The target was a bacterial carboxylesterase. The binding site centred on an exposed β-strand, together with neighbouring loops and helices.

Target sequence: MGGTLALNLAARFPTIVHGIIPINSPVGIFEPPLAELVLNRSAPARVPGIGSDIKDPMASELAYAELPVSCAREVFVLITATSAILSKVTCPVLAMHSREDHVVPPRNGQRILESVGSDEVRLLWLNNSYHVATLDNDKDLIVERAGRFIEDLRG

Starting minibinder sequence: MSRYEEAARIVRRFIDLLGGVILVIDPEEGRLIAIDRDGNIFVLRSLDPERALRVVESFLRDAGVPREHRERFLRELRRVLRRRR

Predicted structure:
Amino acid sequence: MGGTLALNLAARFPTIVHGIIPINSPVGIFEPPLAELVLNRSAPARVPGIGSDIKDPMASELAYAELPVSCAREVFVLITATSAILSKVTCPVLAMHSREDHVVPPRNGQRILESVGSDEVRLLWLNNSYHVATLDNDKDLIVERAGRFIEDLRG
Amino acid sequence: MSRYEEAARIVRRFIDLLGGVILVIDPEEGRLIAIDRDGNIFVLRSLDPERALRVVESFLRDAGVPREHRERFLRELRRVLRRRR
Repeated sequence: MGGTLALNLAARFPTIVHGIIPINSPVGIFEPPLAELVLNRSAPARVPGIGSDIKDPMASELAYAELPVSCAREVFVLITATSAILSKVTCPVLAMHSREDHVVPPRNGQRILESVGSDEVRLLWLNNSYHVATLDNDKDLIVERAGRFIEDLRG
Repeated sequence: MSRYEEAARIVRRFIDLLGGVILVIDPEEGRLIAIDRDGNIFVLRSLDPERALRVVESFLRDAGVPREHRERFLRELRRVLRRRR
């Protein structure tokens, strides 16, 4: 969700945000079970959490056992609002997406590339990670490429 | 002939040295799109010569294009992009 929020802030505050790196960030293309949950008026107040989506078996993430459906709907609203203003993002963007992201469909990375109004945009595929890529096998690649991107922003 | 048209011709001339990277320079608007064999993509919608040269070099390096090939291609591309037309 941080990457989606970064896109939203970049669109709203172009004089403050000078570059963003959305990683596995949703911008309006949803997995069917999440879309079904959000649209179901009869959904229970809480549902089981989705757990951690990490390829590296030696890595783990703390995750809640249950998800309040009201939170899922609030997240859906943020994603939808951000998707609607992607063209107002004008800073450089380095989008990264895992090819095997089981939470946020990889097509979201392509949608960022196609939809932002930025002069410079790049899509980098993460081929050895699932959704929680910063804790996964590609974590060092992420740091290296993010560092290079930040250096390029200076000049 | 515009510098963008010349740059596009240089890309075509060097296509065999680019290691399967598809690099397209729009001759009318100067937009640059690059795609490597893994599907990584770079887009630059307004071609600033110094930025384009730096990013093209970085993209080709990350795609595994040998340094000799990158240097030969970029030498020619730099000459064209730094001209004003």

The binder's third strand paired with the target's strand, while its second helix faced the target's Arg145, Arg148 and Asp152. Below, all edits and all residues numbered up to 85 are the binder's, and higher numbers are the target's. Every structure and outcome came from computational prediction, not from experiment.

## Mutant 1: N40D and R45F

Asn40 lay against Leu124 and hydrogen-bonded to the Trp125 backbone, while Arg45 bonded to the backbones of Leu113, Val116, Ser118 and Asp119. With these edits, the binder was predicted to bind far worse than the starting design. Asp40 kept its contacts, but Phe45 retained only those with Asp119. Either the new charge or the bulky ring may have been responsible.

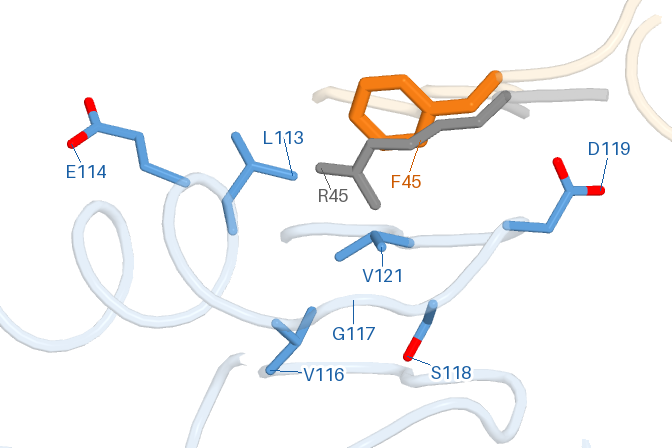
R45F near the target's Leu113, Val116, Ser118 and Asp119, with the old side chain gray, the new one orange and target residues blue. These views use one predicted model apiece and draw its polar contacts as dashes; the text follows the consensus of the predictions, so the two can differ.

## Mutant 2: R45S

The same arginine, reaching toward Leu113, Val116 and Ser118, became serine. After this edit, predicted affinity was on a par with the starting design, which was retained. Ser45 lost those three partners but kept the backbone pairing with Asp119, suggesting that the arginine's extra hydrogen bonds were dispensable.

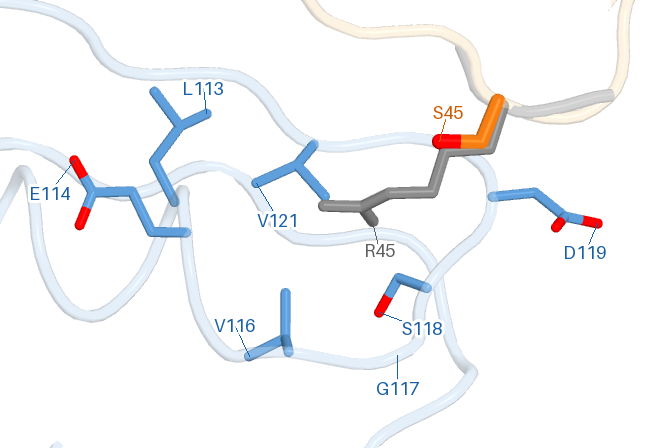
R45S near the target's Leu113, Val116, Ser118 and Asp119.

## Mutant 3: D62Q

Asp62, on the second helix, formed salt bridges with Arg145 and Arg148. As a result of the edit, predicted affinity was lost. Gln62 only grazed Arg145, so this basic patch probably needed a negatively charged partner.

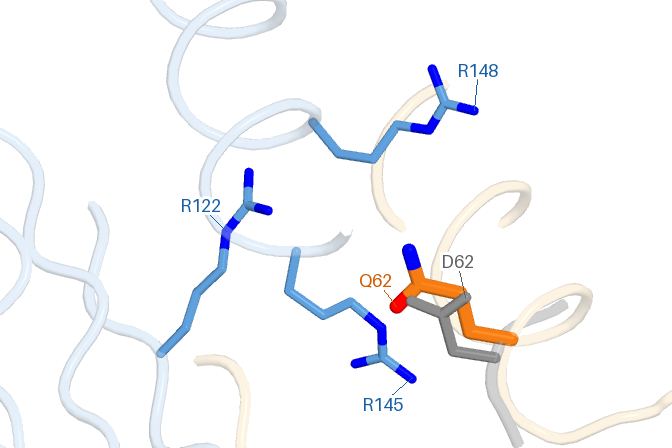
D62Q near the target's Arg122, Arg145 and Arg148.

## Mutant 4: E57D and S58Q

On the same helix, Glu57 had no stable target contact, and Ser58 brushed Arg122 and Arg148. This mutant was predicted to bind better and became the best design so far. Asp57 remained out of contact and Gln58 lightly touched Arg122 and Asp152. Arg51 and Arg54 gained salt bridges to Asp152, which may have helped, although Arg51 also approached the like-charged Arg122.

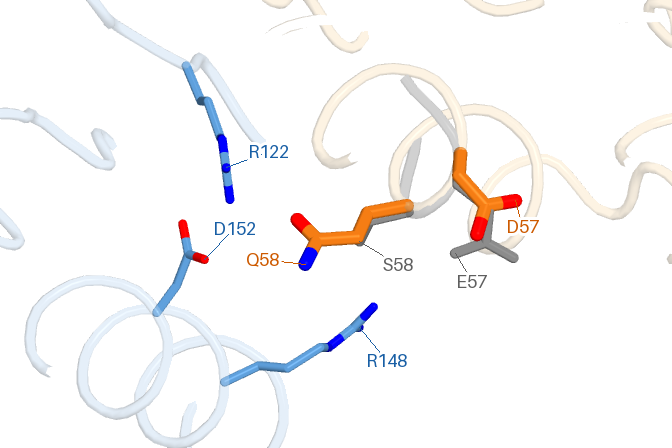
E57D and S58Q with the target's Arg122, Arg148 and Asp152.

## Mutant 5: F42W

Phe42, in the pairing strand, rested on Glu120 and Arg122. After the edit, computed affinity matched the best design so far, and the edit was not kept. Trp42 preserved the packing and hydrogen-bonded to Glu120, but Arg51 lost its bridge to Asp152, perhaps offsetting the new bond.

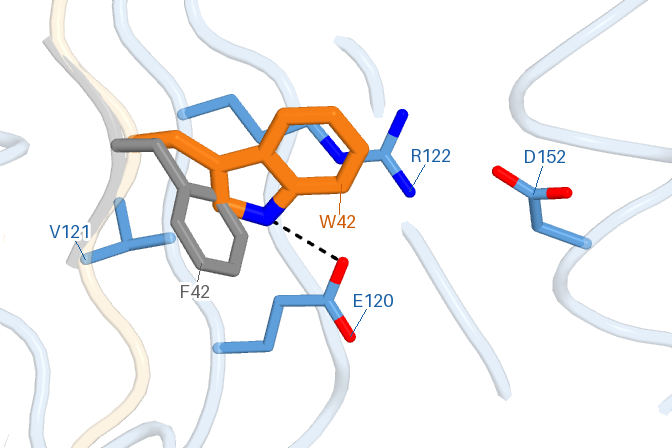
F42W near the target's Glu120, Arg122 and Asp152.

## Mutant 6: F42W and L47R

The replacement of Phe42, over Glu120 and Arg122, was combined with an edit at Leu47, a loop residue without lasting target contact. As a result, predicted affinity was gained, and both edits were carried forward. Trp42 again bonded to Glu120, while both bridges to Asp152 disappeared. Since F42W alone had been neutral, L47R probably contributed, but Arg47 made no stable contact to explain how.

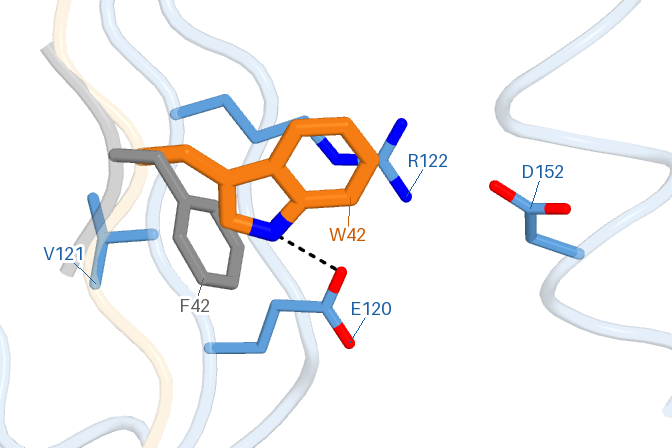
F42W beside the target's Glu120, Val121, Arg122 and Asp152.

## Mutant 7: R9E and V43I

Arg9, on the first helix, had no steady partner in the target, and Val43 paired with the Val121 backbone. The binder was expected to bind about as well as before, so neither edit was kept. Glu9 stayed out of contact, while Ile43 added hydrophobic packing against Leu113 and Val121 without evident benefit.

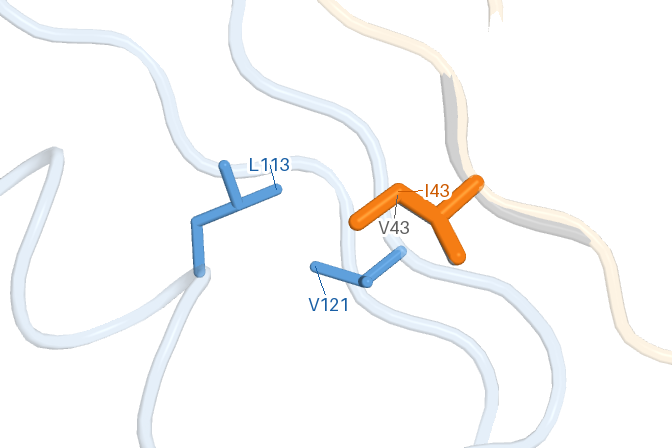
V43I near the target's Leu113 and Val121.

## Mutant 8: W42N and Q58Y

Trp42 covered Glu120 and Arg122, and Gln58 skimmed Arg122, Arg148 and Asp152. After these edits, the binder showed a predicted loss in affinity relative to the best design so far. Asn42 touched only Arg122, Tyr58 leaned on Asp152, and Arg51 switched from Glu120 to Asp119. Removing the broad aromatic surface at position 42 was a plausible cause, though the edits were not separated.

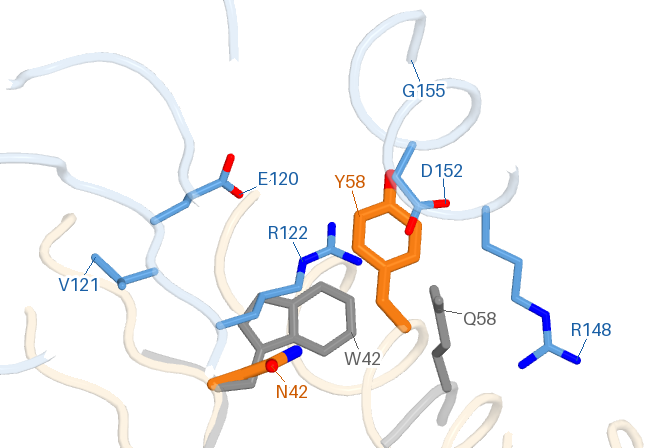
W42N and Q58Y near the target's Glu120, Arg122, Arg148 and Asp152.

## Mutant 9: L44R and R45Y

At the strand's end, Leu44 sat against Glu120, and Arg45 lay on Asp119 and paired with its backbone. As a result of the edits, much predicted affinity was lost. Arg44 made only glancing contacts despite the nearby acids, and Tyr45 kept just the backbone bond. Weaker packing may have mattered, and this was another large loss involving a ring at position 45.

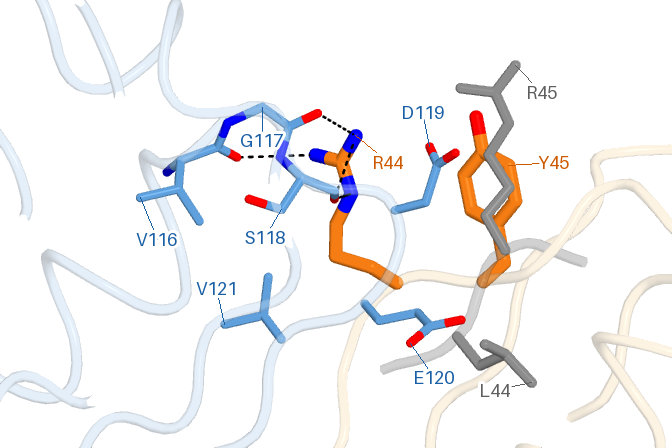
L44R and R45Y near the target's Asp119, Glu120 and Val121.

## Mutant 10: N40W

Asn40 touched Leu124 and hydrogen-bonded to the Trp125 backbone. With tryptophan there, the modelled binder ended up binding far worse. Trp40 spread across Leu94, Arg122, Leu123 and Leu124, but the Trp125 bond vanished, as did Asp38's bonds to Arg99 and Asn127. The added bulk apparently disrupted a polar network that packing could not replace.

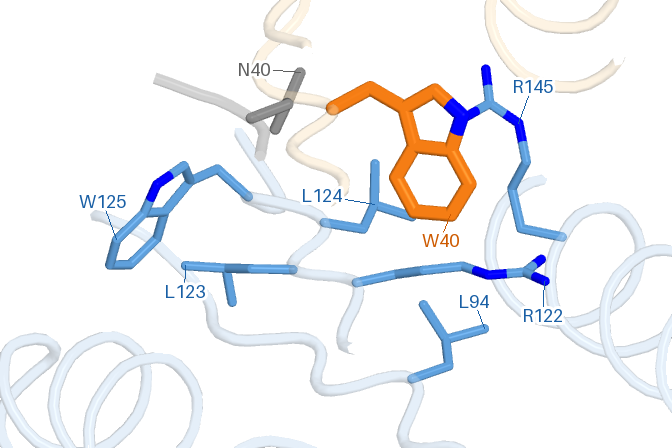
N40W among the target's Leu94, Arg122, Leu123, Leu124 and Trp125.

## Mutant 11: L44F and R51F

Both original residues met Glu120, Leu44 through packing and Arg51, from the second helix, through a salt bridge. After the edits, predicted affinity fell far below the best design so far. The binder adopted a different pose, with Phe44 on Arg122 and Phe51 on Glu120 and Arg122. Two nonpolar rings together may have suited this charged surface poorly.

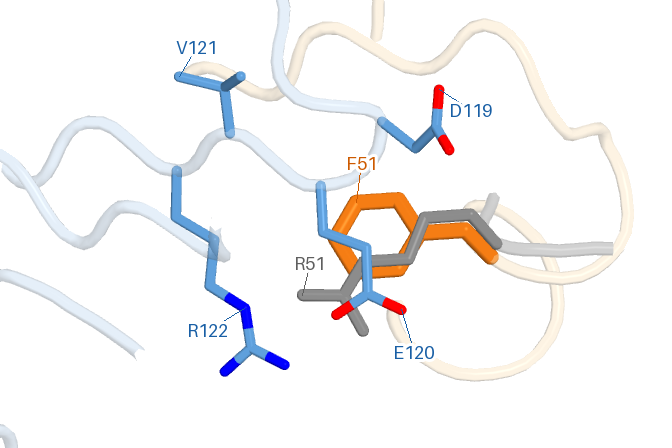
R51F near the target's Glu120 and Arg122, with the old binder laid onto the new pose.

## Mutant 12: A52Q

Ala52, on the second helix, had no stable target contact. As a result of the edit, predicted affinity was gained, and this became the best design so far. Gln52 made no steady contact either, but Arg51 gained a bridge to Asp119 and Gln58 settled against Asp152, while Trp42 left Glu120. The benefit was presumably indirect, perhaps a small adjustment of the helix.

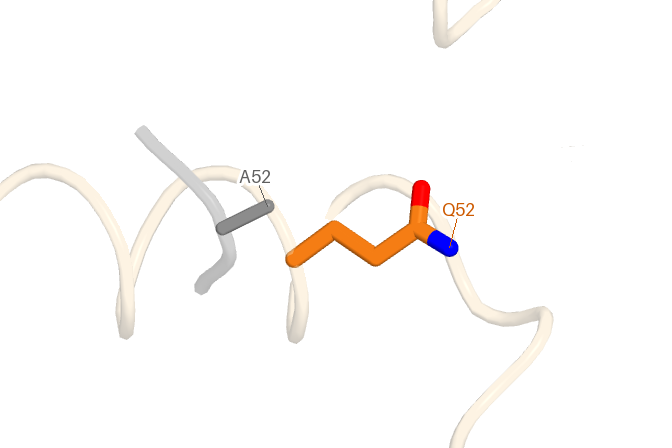
A52Q, with no target residue close enough to be drawn.

## Mutant 13: L44F

Leu44, resting on Glu120, was now edited alone. The binder was predicted to bind about as well as before, and leucine was retained. Phe44 kept the packing, although Arg51 lost both salt bridges. This tolerance suggested that mutant 11 had suffered from R51F or from the combination.

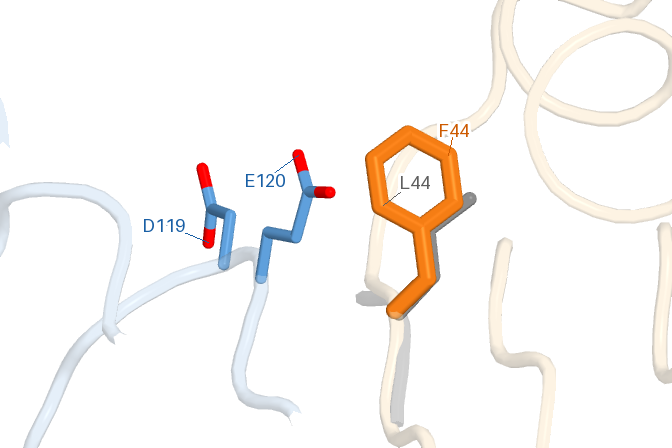
L44F near the target's Asp119 and Glu120.

## Mutant 14: I41W and W42E

In mid-strand, Ile41 packed against Leu113 and paired with the Leu123 backbone, while Trp42 lay on Arg122. After these edits, the binder showed a large predicted loss in affinity. The pose shifted: Trp41 paired with Trp125 instead, and Gly39 and Asn40 lost contacts. Glu42 formed salt bridges with Arg122 and Arg145, which apparently could not compensate for the altered strand register.

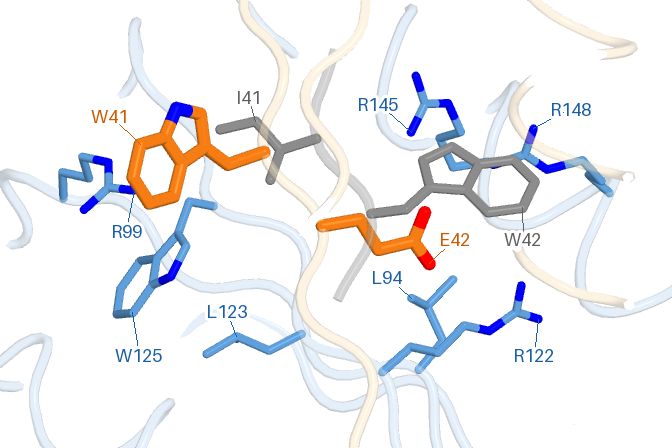
I41W and W42E near the target's Arg122, Leu123, Trp125 and Arg145, with the old binder laid onto the new pose.

## Mutant 15: N40Q and L44F

Asn40 contacted Leu124 and the Trp125 backbone, and Leu44 contacted Glu120. As a result of the edits, predicted affinity was lost. Gln40 still touched Leu124 but hydrogen-bonded to Arg145 instead of Trp125. Because L44F alone had been neutral, the longer amide at position 40 was the likely cause.

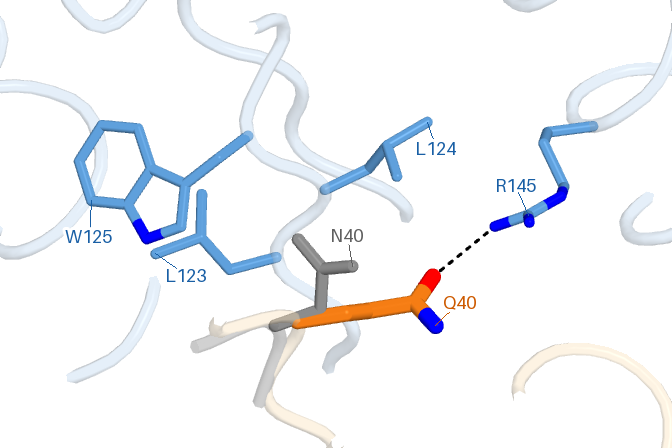
N40Q near the target's Leu124, Trp125 and Arg145.

## Mutant 16: R51Y

Arg51 formed salt bridges with Asp119 and Glu120. With tyrosine in its place, predicted binding was about the same, and the edit was not adopted. Tyr51 hydrogen-bonded to Glu120, suggesting that a polar group could stand in for the charge.

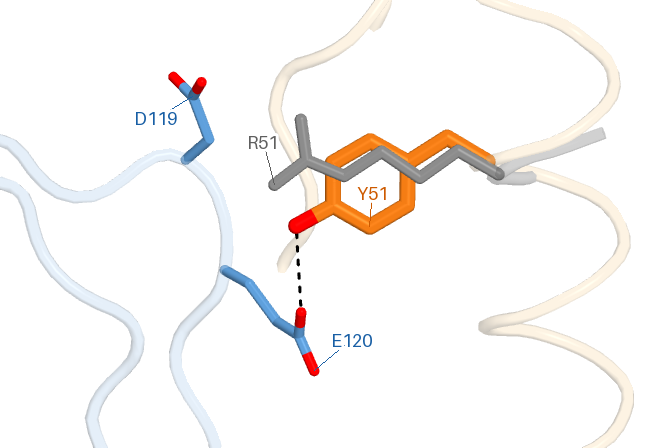
R51Y near the target's Asp119 and Glu120.

## Final design

The overall best was mutant 12, carrying F42W, L47R, A52Q, E57D and S58Q. It was predicted to bind far better than the starting design, with a confidently modelled interface.

Final sequence: MSRYEEAARIVRRFIDLLGGVILVIDPEEGRLIAIDRDGNIWVLRSRDPERQLRVVDQFLRDAGVPREHRERFLRELRRVLRRRR

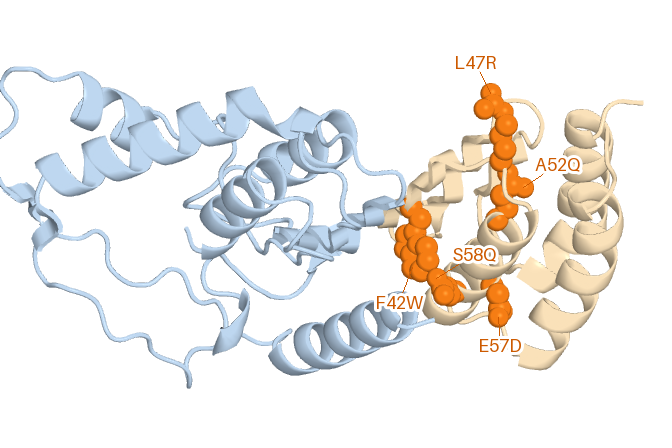
The final complex, with the target pale blue, the binder pale orange and side chains that differ from the start as orange spheres.

The predictions favored a binder strand held in register, with Gly39, Ile41, Val43 and Arg45 bonded through their backbones to the target's Trp125, Leu123, Val121 and Asp119. They favored asparagine at position 40, a branched hydrophobic residue at 41 against Leu113, an aromatic at 42 over Arg122, and leucine or phenylalanine at 44 against Glu120. On the helix, they favored aspartate at 62 facing Arg145 and Arg148, and accepted arginine or tyrosine at 51 facing Glu120. The gains involved positions 47, 52, 57 and 58, at or beyond the interface's edge.

The changes to avoid were larger side chains at 40 and loss of the charge at 62. Rings at 41 or 45, small or acidic residues at 42, arginine at 44 and phenylalanine at 51 also accompanied predicted losses, although each appeared only alongside another edit.